User: The target is a Roadblock/LAMTOR2 domain-containing protein from Nitrosotalea.

Target sequence: MNTTKTVKFDQICKSMLNIDRNVRSVAIMDRNGRLIHSETHRGFTQPSFDKWNNVHYMECTFDISLGAKFDDLYGPIRYHHSGHDDFMMFSFPYHKNIIIVTSTKKVSPIAFATKISKFINGVTV

Starting minibinder: DEREELKDQLLRLLEFVEEEFDERKPETEEEKELSKRFKRLREKIEDVMDKGDDVSISTFFTLWKGLRDVFVEFMRLR

Predicted complex (target, then binder):
Amino acid sequence: MNTTKTVKFDQICKSMLNIDRNVRSVAIMDRNGRLIHSETHRGFTQPSFDKWNNVHYMECTFDISLGAKFDDLYGPIRYHHSGHDDFMMFSFPYHKNIIIVTSTKKVSPIAFATKISKFINGVTV
Amino acid sequence: DEREELKDQLLRLLEFVEEEFDERKPETEEEKELSKRFKRLREKIEDVMDKGDDVSISTFFTLWKGLRDVFVEFMRLR
Repeated sequence: MNTTKTVKFDQICKSMLNIDRNVRSVAIMDRNGRLIHSETHRGFTQPSFDKWNNVHYMECTFDISLGAKFDDLYGPIRYHHSGHDDFMMFSFPYHKNIIIVTSTKKVSPIAFATKISKFINGVTV
Repeated sequence: DEREELKDQLLRLLEFVEEEFDERKPETEEEKELSKRFKRLREKIEDVMDKGDDVSISTFFTLWKGLRDVFVEFMRLR
């Protein structure tokens, strides 16, 4: 039996929530800034935060596209990260999508990004 | 191709912010002033989209940040 692409993205996000106890949310964007799917642990799903999250995800997508102007000079961007007092945000370009992961502040950013990248590189979309 | 992505992303954000002003009609003087600021920004974005390939990357960034700022300020008035 074949599964649909929508089910696959849902499964990917749910699986990524379980990579590390510090993962708080996972979102998948297309390159045009549209949200395809997201999963969030309880406690981050307040209504006003949903609209703020959407704009933050669009900005992550925009930042990745801006950085691509320098690919001939620096090579392709591997990930983008921002550290906040209350959480961490990571953006990973992957094929025609951008995967956005938020975490608690208790992660080492480089080690966490590496762990997430290894999972993403093992997933085919 | 990256320029077309940036155009699409800016239009997506414009659509998103416009929907927020449509859902939540401005009532206070601060909200009305912010709505005027949004409308002026929308006009600038529409002009930029009409000009095609001669628009600088820094212009896209400035317009993006303008939209983001208007959205943030409008959400904070609640």

Expert: Every structure here, and every gain or loss in binding, is computed rather than measured.

User: The first trial is W64F. The binder's Trp64, in helix 3, rests against the target's Met58, Glu59 and Phe62. Does this swap weaken binding?

Expert: No, it is predicted to strengthen it, and this design becomes the incumbent. Phe64 keeps all three partners, while the binder's Lys65 gains a salt bridge to the target's Asp63. The smaller ring may fit this largely hydrophobic patch more comfortably.

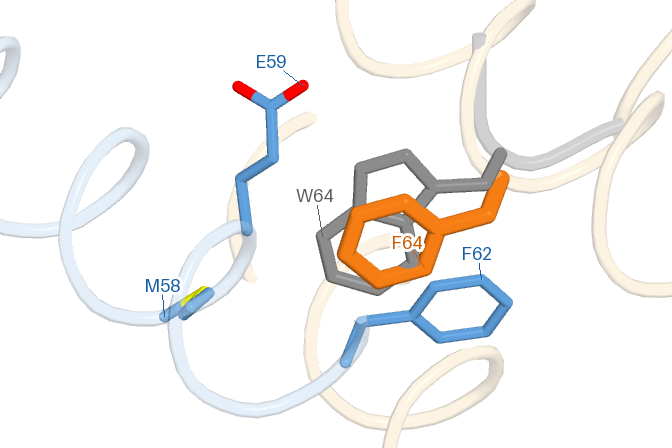
W64F beside the target's Met58, Glu59 and Phe62, with the old side chain gray, the new one orange and target residues blue. These views use one predicted model apiece and draw its polar contacts as dashes; the discussion ignores those that don't recur across predictions.

User: Val72, also in helix 3, touches the target's Trp52. Can you tell me whether V72I makes a weaker binder?

Expert: Yes, weaker in the prediction, so Val72 stays. Isoleucine still touches Trp52, but the binder's Lys65 loses its salt bridge. The extra carbon finds no new partner and may nudge the helix out of place.

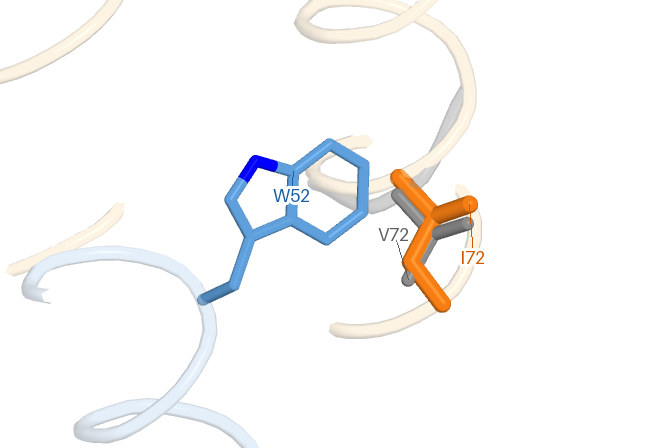
V72I and the target's Trp52.

User: Gln9, in helix 1, hydrogen-bonds to the target's Ser65 and Arg31 backbone, and lies against Asn32, Thr61 and Phe62. Summarise the consequence of Q9I.

Expert: Reduced predicted binding, and the swap is dropped. Ile9 keeps the packing and adds Met58, but a hydrocarbon side chain can make neither hydrogen bond. The added contact apparently cannot repay that loss.

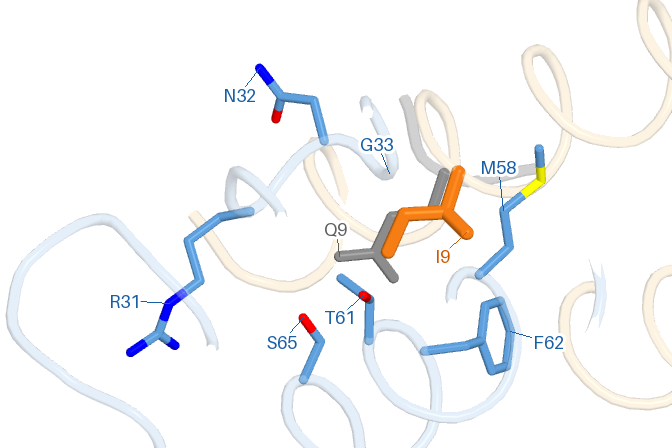
Q9I among the target's Arg31, Asn32, Gly33, Met58, Thr61, Phe62 and Ser65.

User: The incumbent's Phe64 sits on the target's Met58, Glu59 and Phe62. Would F64M hurt binding?

Expert: Yes, it is predicted to hurt badly, so Phe64 remains. The binder cannot be placed reliably on the target, leaving no new contacts to interpret. Since tryptophan and phenylalanine both fit here, the patch probably needs a broad, rigid ring that flexible methionine cannot imitate.

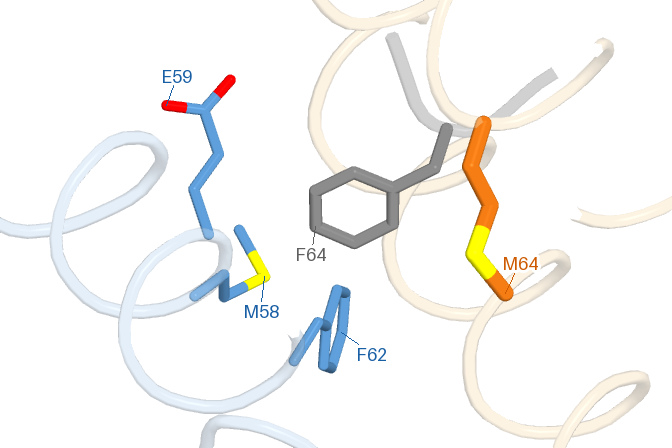
F64M with the target's Met58, Glu59 and Phe62.

User: In helix 3, Ile57 only grazes the target's Leu66 and Lys69, while Phe71 lies against Lys51, Trp52 and Val55. Could I57V with F71Y give a tighter hold?

Expert: No, the modelled hold is far looser, and neither swap is kept. Val57 touches Lys69, but Tyr71 retains only Val55. The added hydroxyl may push the ring away from Lys51 and Trp52, though this trial cannot separate the two swaps.

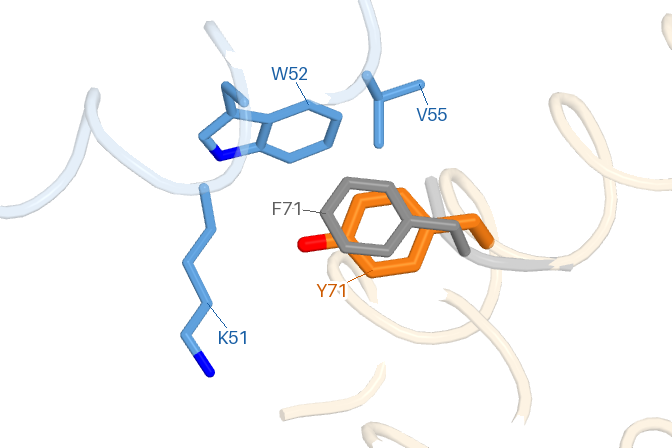
F71Y near the target's Lys51, Trp52 and Val55.

User: Glu23, in helix 1, forms a salt bridge with the target's Lys51. Does E23R weaken the binder?

Expert: Yes, predicted binding is weaker, and the incumbent stands. Arg23 puts a positive charge beside Lys51, likely turning attraction into repulsion. The binder's Phe71 also loses touch with the target's Trp52.

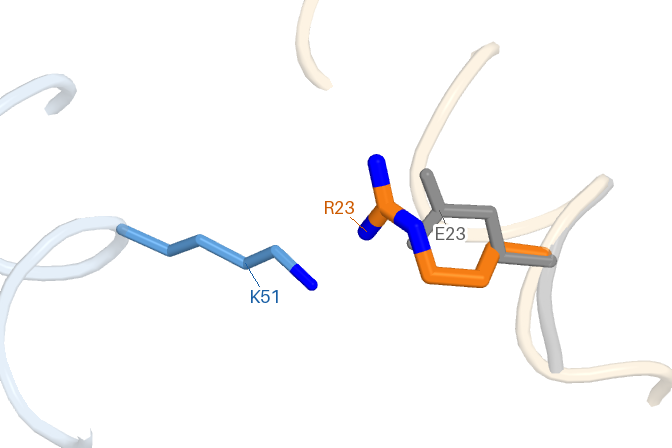
E23R and the target's Lys51.

User: Leu13, in helix 1, nestles against the target's Val55 and Met58. I wonder whether L13M makes a weaker binder.

Expert: It does in the prediction, so leucine stays. Met13 keeps Met58 but loses Val55, and the binder's Phe71 again parts from Trp52. Leucine's branched tip probably covers both hydrophobic neighbours better than an unbranched chain can.

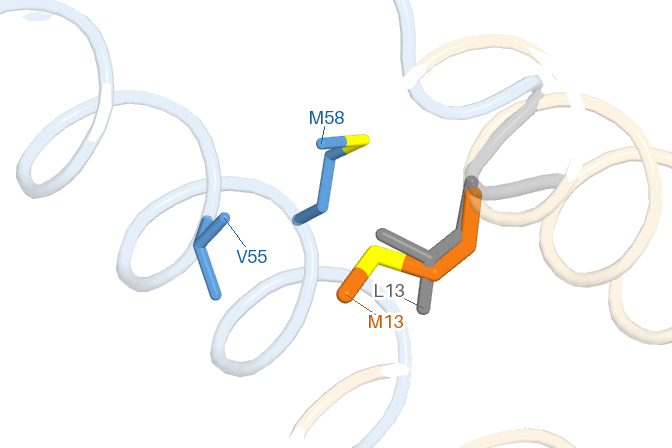
L13M with the target's Val55 and Met58.

User: Back at Glu23, which pairs with the target's Lys51, summarise the effect of E23K.

Expert: Lower computed affinity, and Glu23 is retained. Like arginine, Lys23 replaces the salt bridge with two like charges close together. Both positive residues fare worse, which suggests that charge matters here more than shape.

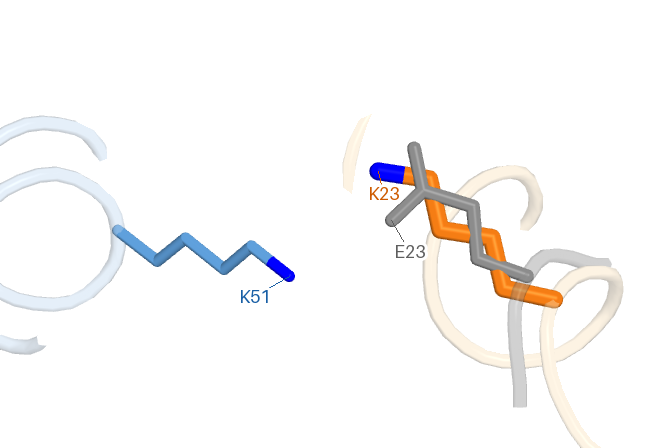
E23K and the target's Lys51.

User: Arg68, in helix 3, lies along the target's Glu59 and forms a salt bridge with it. Would R68T hurt?

Expert: Yes, it is expected to hurt, so arginine stays. Short, neutral Thr68 touches the target's Val55 instead. The binder's Lys65 now leans on Glu59, but that seemingly does not replace the lost charge pair.

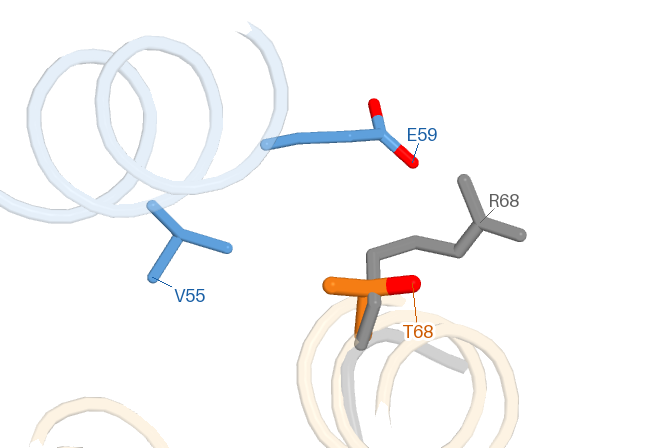
R68T with the target's Val55 and Glu59.

User: Could L13Y tighten the hold, given that Leu13 contacts the target's Val55 and Met58?

Expert: No, the predicted hold is much looser, and the swap is discarded. No dependable bound arrangement emerges. A long ring with a polar tip is plausibly too bulky for this spot, which, judging also from methionine, seems closely matched to leucine.

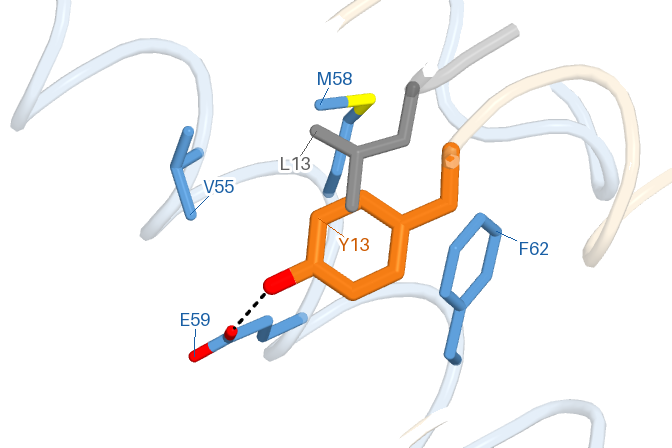
L13Y near the target's Val55, Met58, Glu59 and Phe62.

User: Gln9 hydrogen-bonds to the target's Arg31 backbone and Ser65, and the binder's Phe61, in helix 3, touches Phe62 and Leu66. Does Q9M with F61Y weaken binding?

Expert: Yes, the pair is computed to bind more weakly, and neither is adopted. Tyr61 keeps both partners. Met9 lies against the target's Asn32, Gly33, Thr61 and Phe62 but forfeits the hydrogen bonds. That echoes Q9I and is the likelier cause, although a cost from tyrosine cannot be excluded.

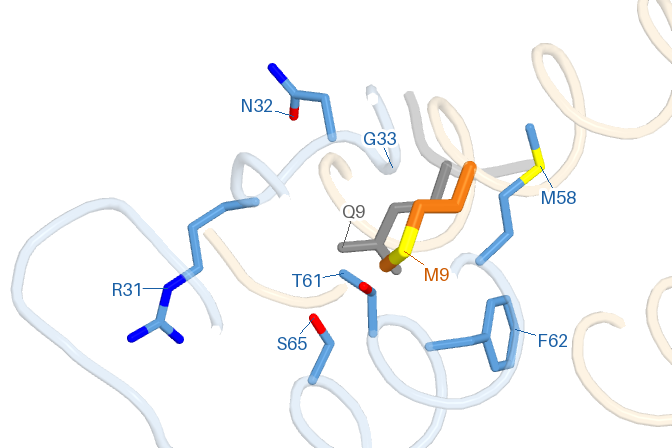
Q9M among the target's Arg31, Asn32, Gly33, Met58, Thr61, Phe62 and Ser65.

User: Arg76, in helix 3, just brushes the target's Trp52. Tell me whether R76L makes a weaker binder.

Expert: Yes, a weaker one by prediction, so Arg76 remains. Leu76 does settle against Trp52, but the binder's Phe71 loses that same residue. One contact may simply displace another, though the contacts do not clearly explain the decline.

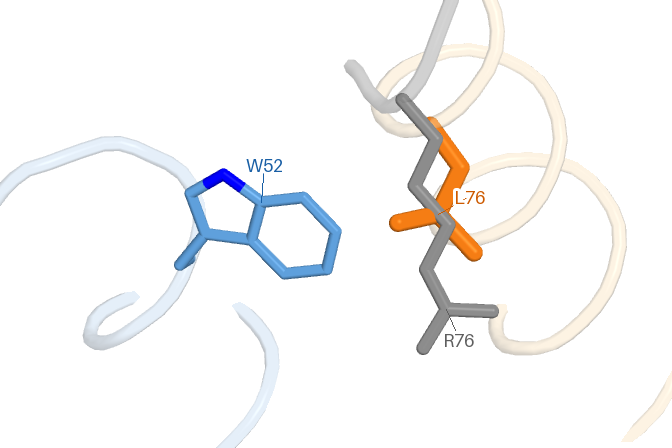
R76L and the target's Trp52.

User: Asp8, in helix 1, touches the target's Asn32, and Phe71 rests on Lys51, Trp52 and Val55. Summarise the consequence of D8E with F71Y.

Expert: Greatly reduced predicted binding, leaving the incumbent in place. Glu8 still touches Asn32, whereas Tyr71 again keeps only Val55. Two different pairs containing F71Y lose the same ring contacts and fall sharply, so tyrosine is the main suspect, though it is never tested alone.

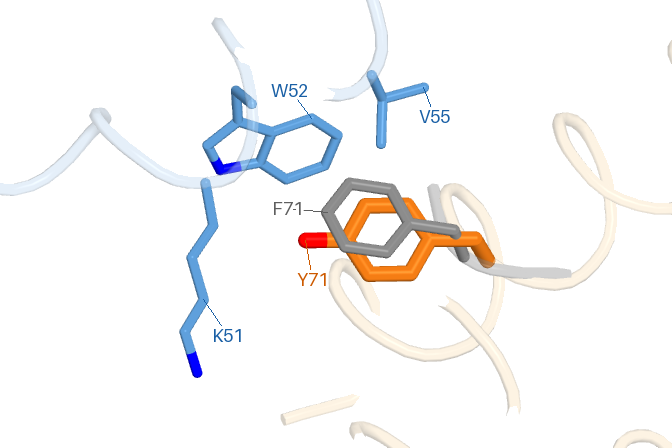
F71Y beside the target's Lys51, Trp52 and Val55.

User: Asp8 touches the target's Asn32, while Arg12, also in helix 1, contacts Gly33, Arg34 and Met58, with its charge close to Arg34. Would D8N with R12N hurt?

Expert: No, the pair is predicted to help, and both swaps join the incumbent. Asn8 hydrogen-bonds to Asn32. Asn12 gives up Gly33 and Met58 but hydrogen-bonds to Arg34 and the Asn32 backbone. Neutral amides can both donate and accept hydrogen bonds, which probably suits this polar loop, and the like-charge pairing disappears. Neither swap can be credited separately.

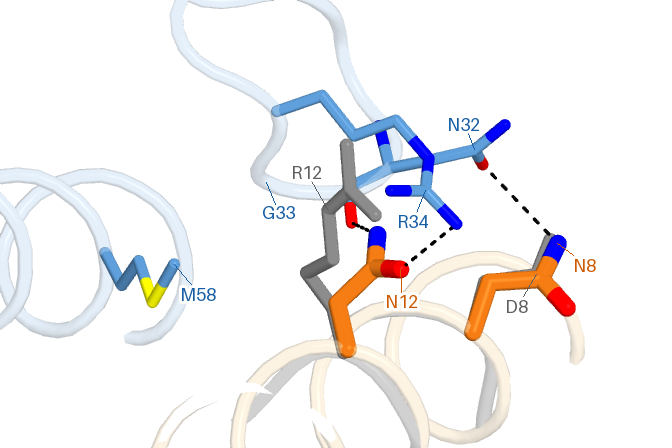
R12N and D8N with the target's Asn32, Gly33, Arg34 and Met58.

User: In this incumbent, the binder's Phe61 touches just the target's Leu66. Could F61V give a tighter hold?

Expert: Yes, the modelled hold is tighter, and Val61 is carried forward. Although smaller, it touches both Phe62 and Leu66. A compact hydrophobic side chain may let the helix seat better here, even though the binder's Lys65 loses a salt bridge it has with Glu59 in the preceding design.

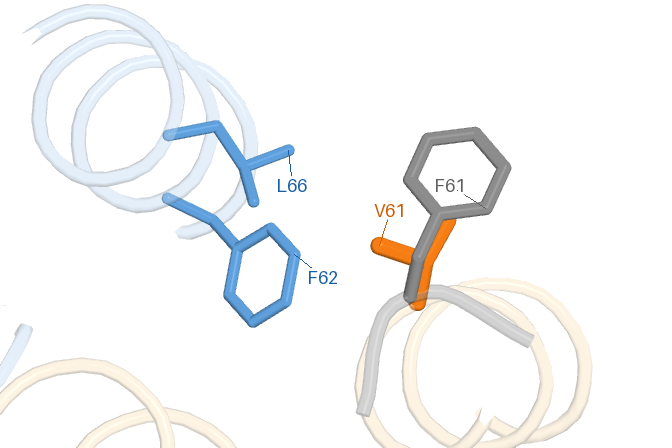
F61V with the target's Phe62 and Leu66.

User: Phe64 still rests on the target's Met58, Glu59 and Phe62. Does F64G weaken the binder?

Expert: Yes, predicted binding is far weaker, so phenylalanine stays. Gly64 scarcely reaches Phe62, and the binder's Val61 loses that contact. Removing the ring likely leaves a hole in the interface, and glycine also tends to destabilise helices.

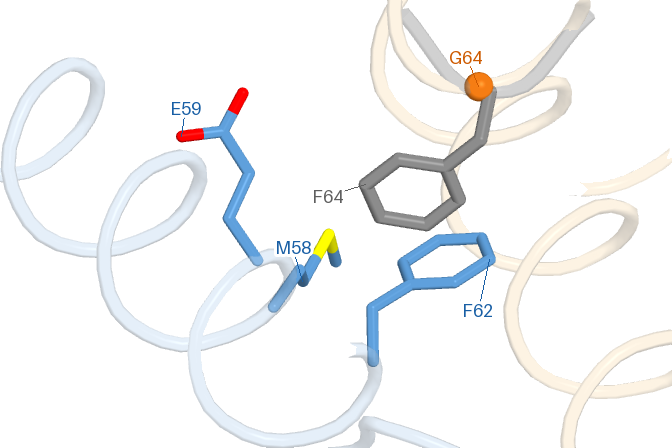
F64G near the target's Met58, Glu59 and Phe62.

User: Which design comes out best, and what does this target want?

Expert: The best carries D8N, R12N, F61V and W64F. It is predicted to bind far better than the start, with a confidently modelled interface.

Final sequence: DEREELKNQLLNLLEFVEEEFDERKPETEEEKELSKRFKRLREKIEDVMDKGDDVSISTFVTLFKGLRDVFVEFMRLR

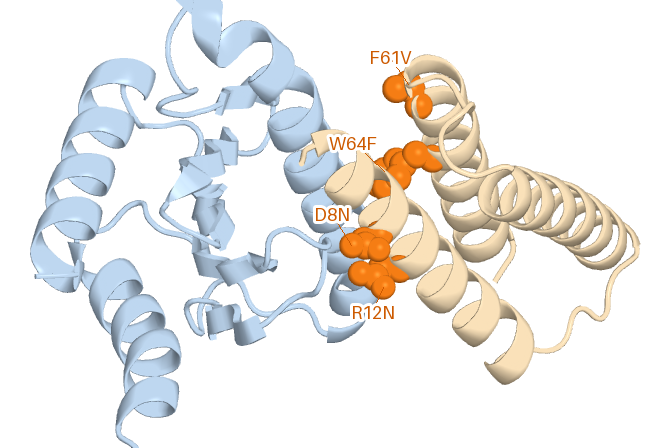
The whole final complex, with the target pale blue, the binder pale orange and side chains that differ from the start as orange spheres.

The predictions favor well-fitted hydrophobic side chains on binder helices 1 and 3, covering the target's Trp52, Val55, Met58, Phe62 and Leu66. That means an aromatic ring at binder position 64, preferably phenylalanine, along with Leu13, Phe71 and compact valines at 61 and 72. The binder's Leu6, Phe16 and Met75 also pack on this surface but are untested.

Around that core, they favor polar partners. The binder's Gln9 and the Asn8 and Asn12 pair hydrogen-bond to the target's loop from Arg31 to Arg34, with Gln9 also reaching Ser65. The binder's Glu20 and Glu23 meet the target's Lys51, and its Arg68 meets Glu59.

They disfavor positive charge at binder position 23, hydrophobic replacements for Gln9, methionine or tyrosine at 13, threonine at 68, isoleucine at 72, leucine at 76 and probably tyrosine at 71. Losing the ring at 64 is especially costly in the predictions, whether to methionine or to glycine.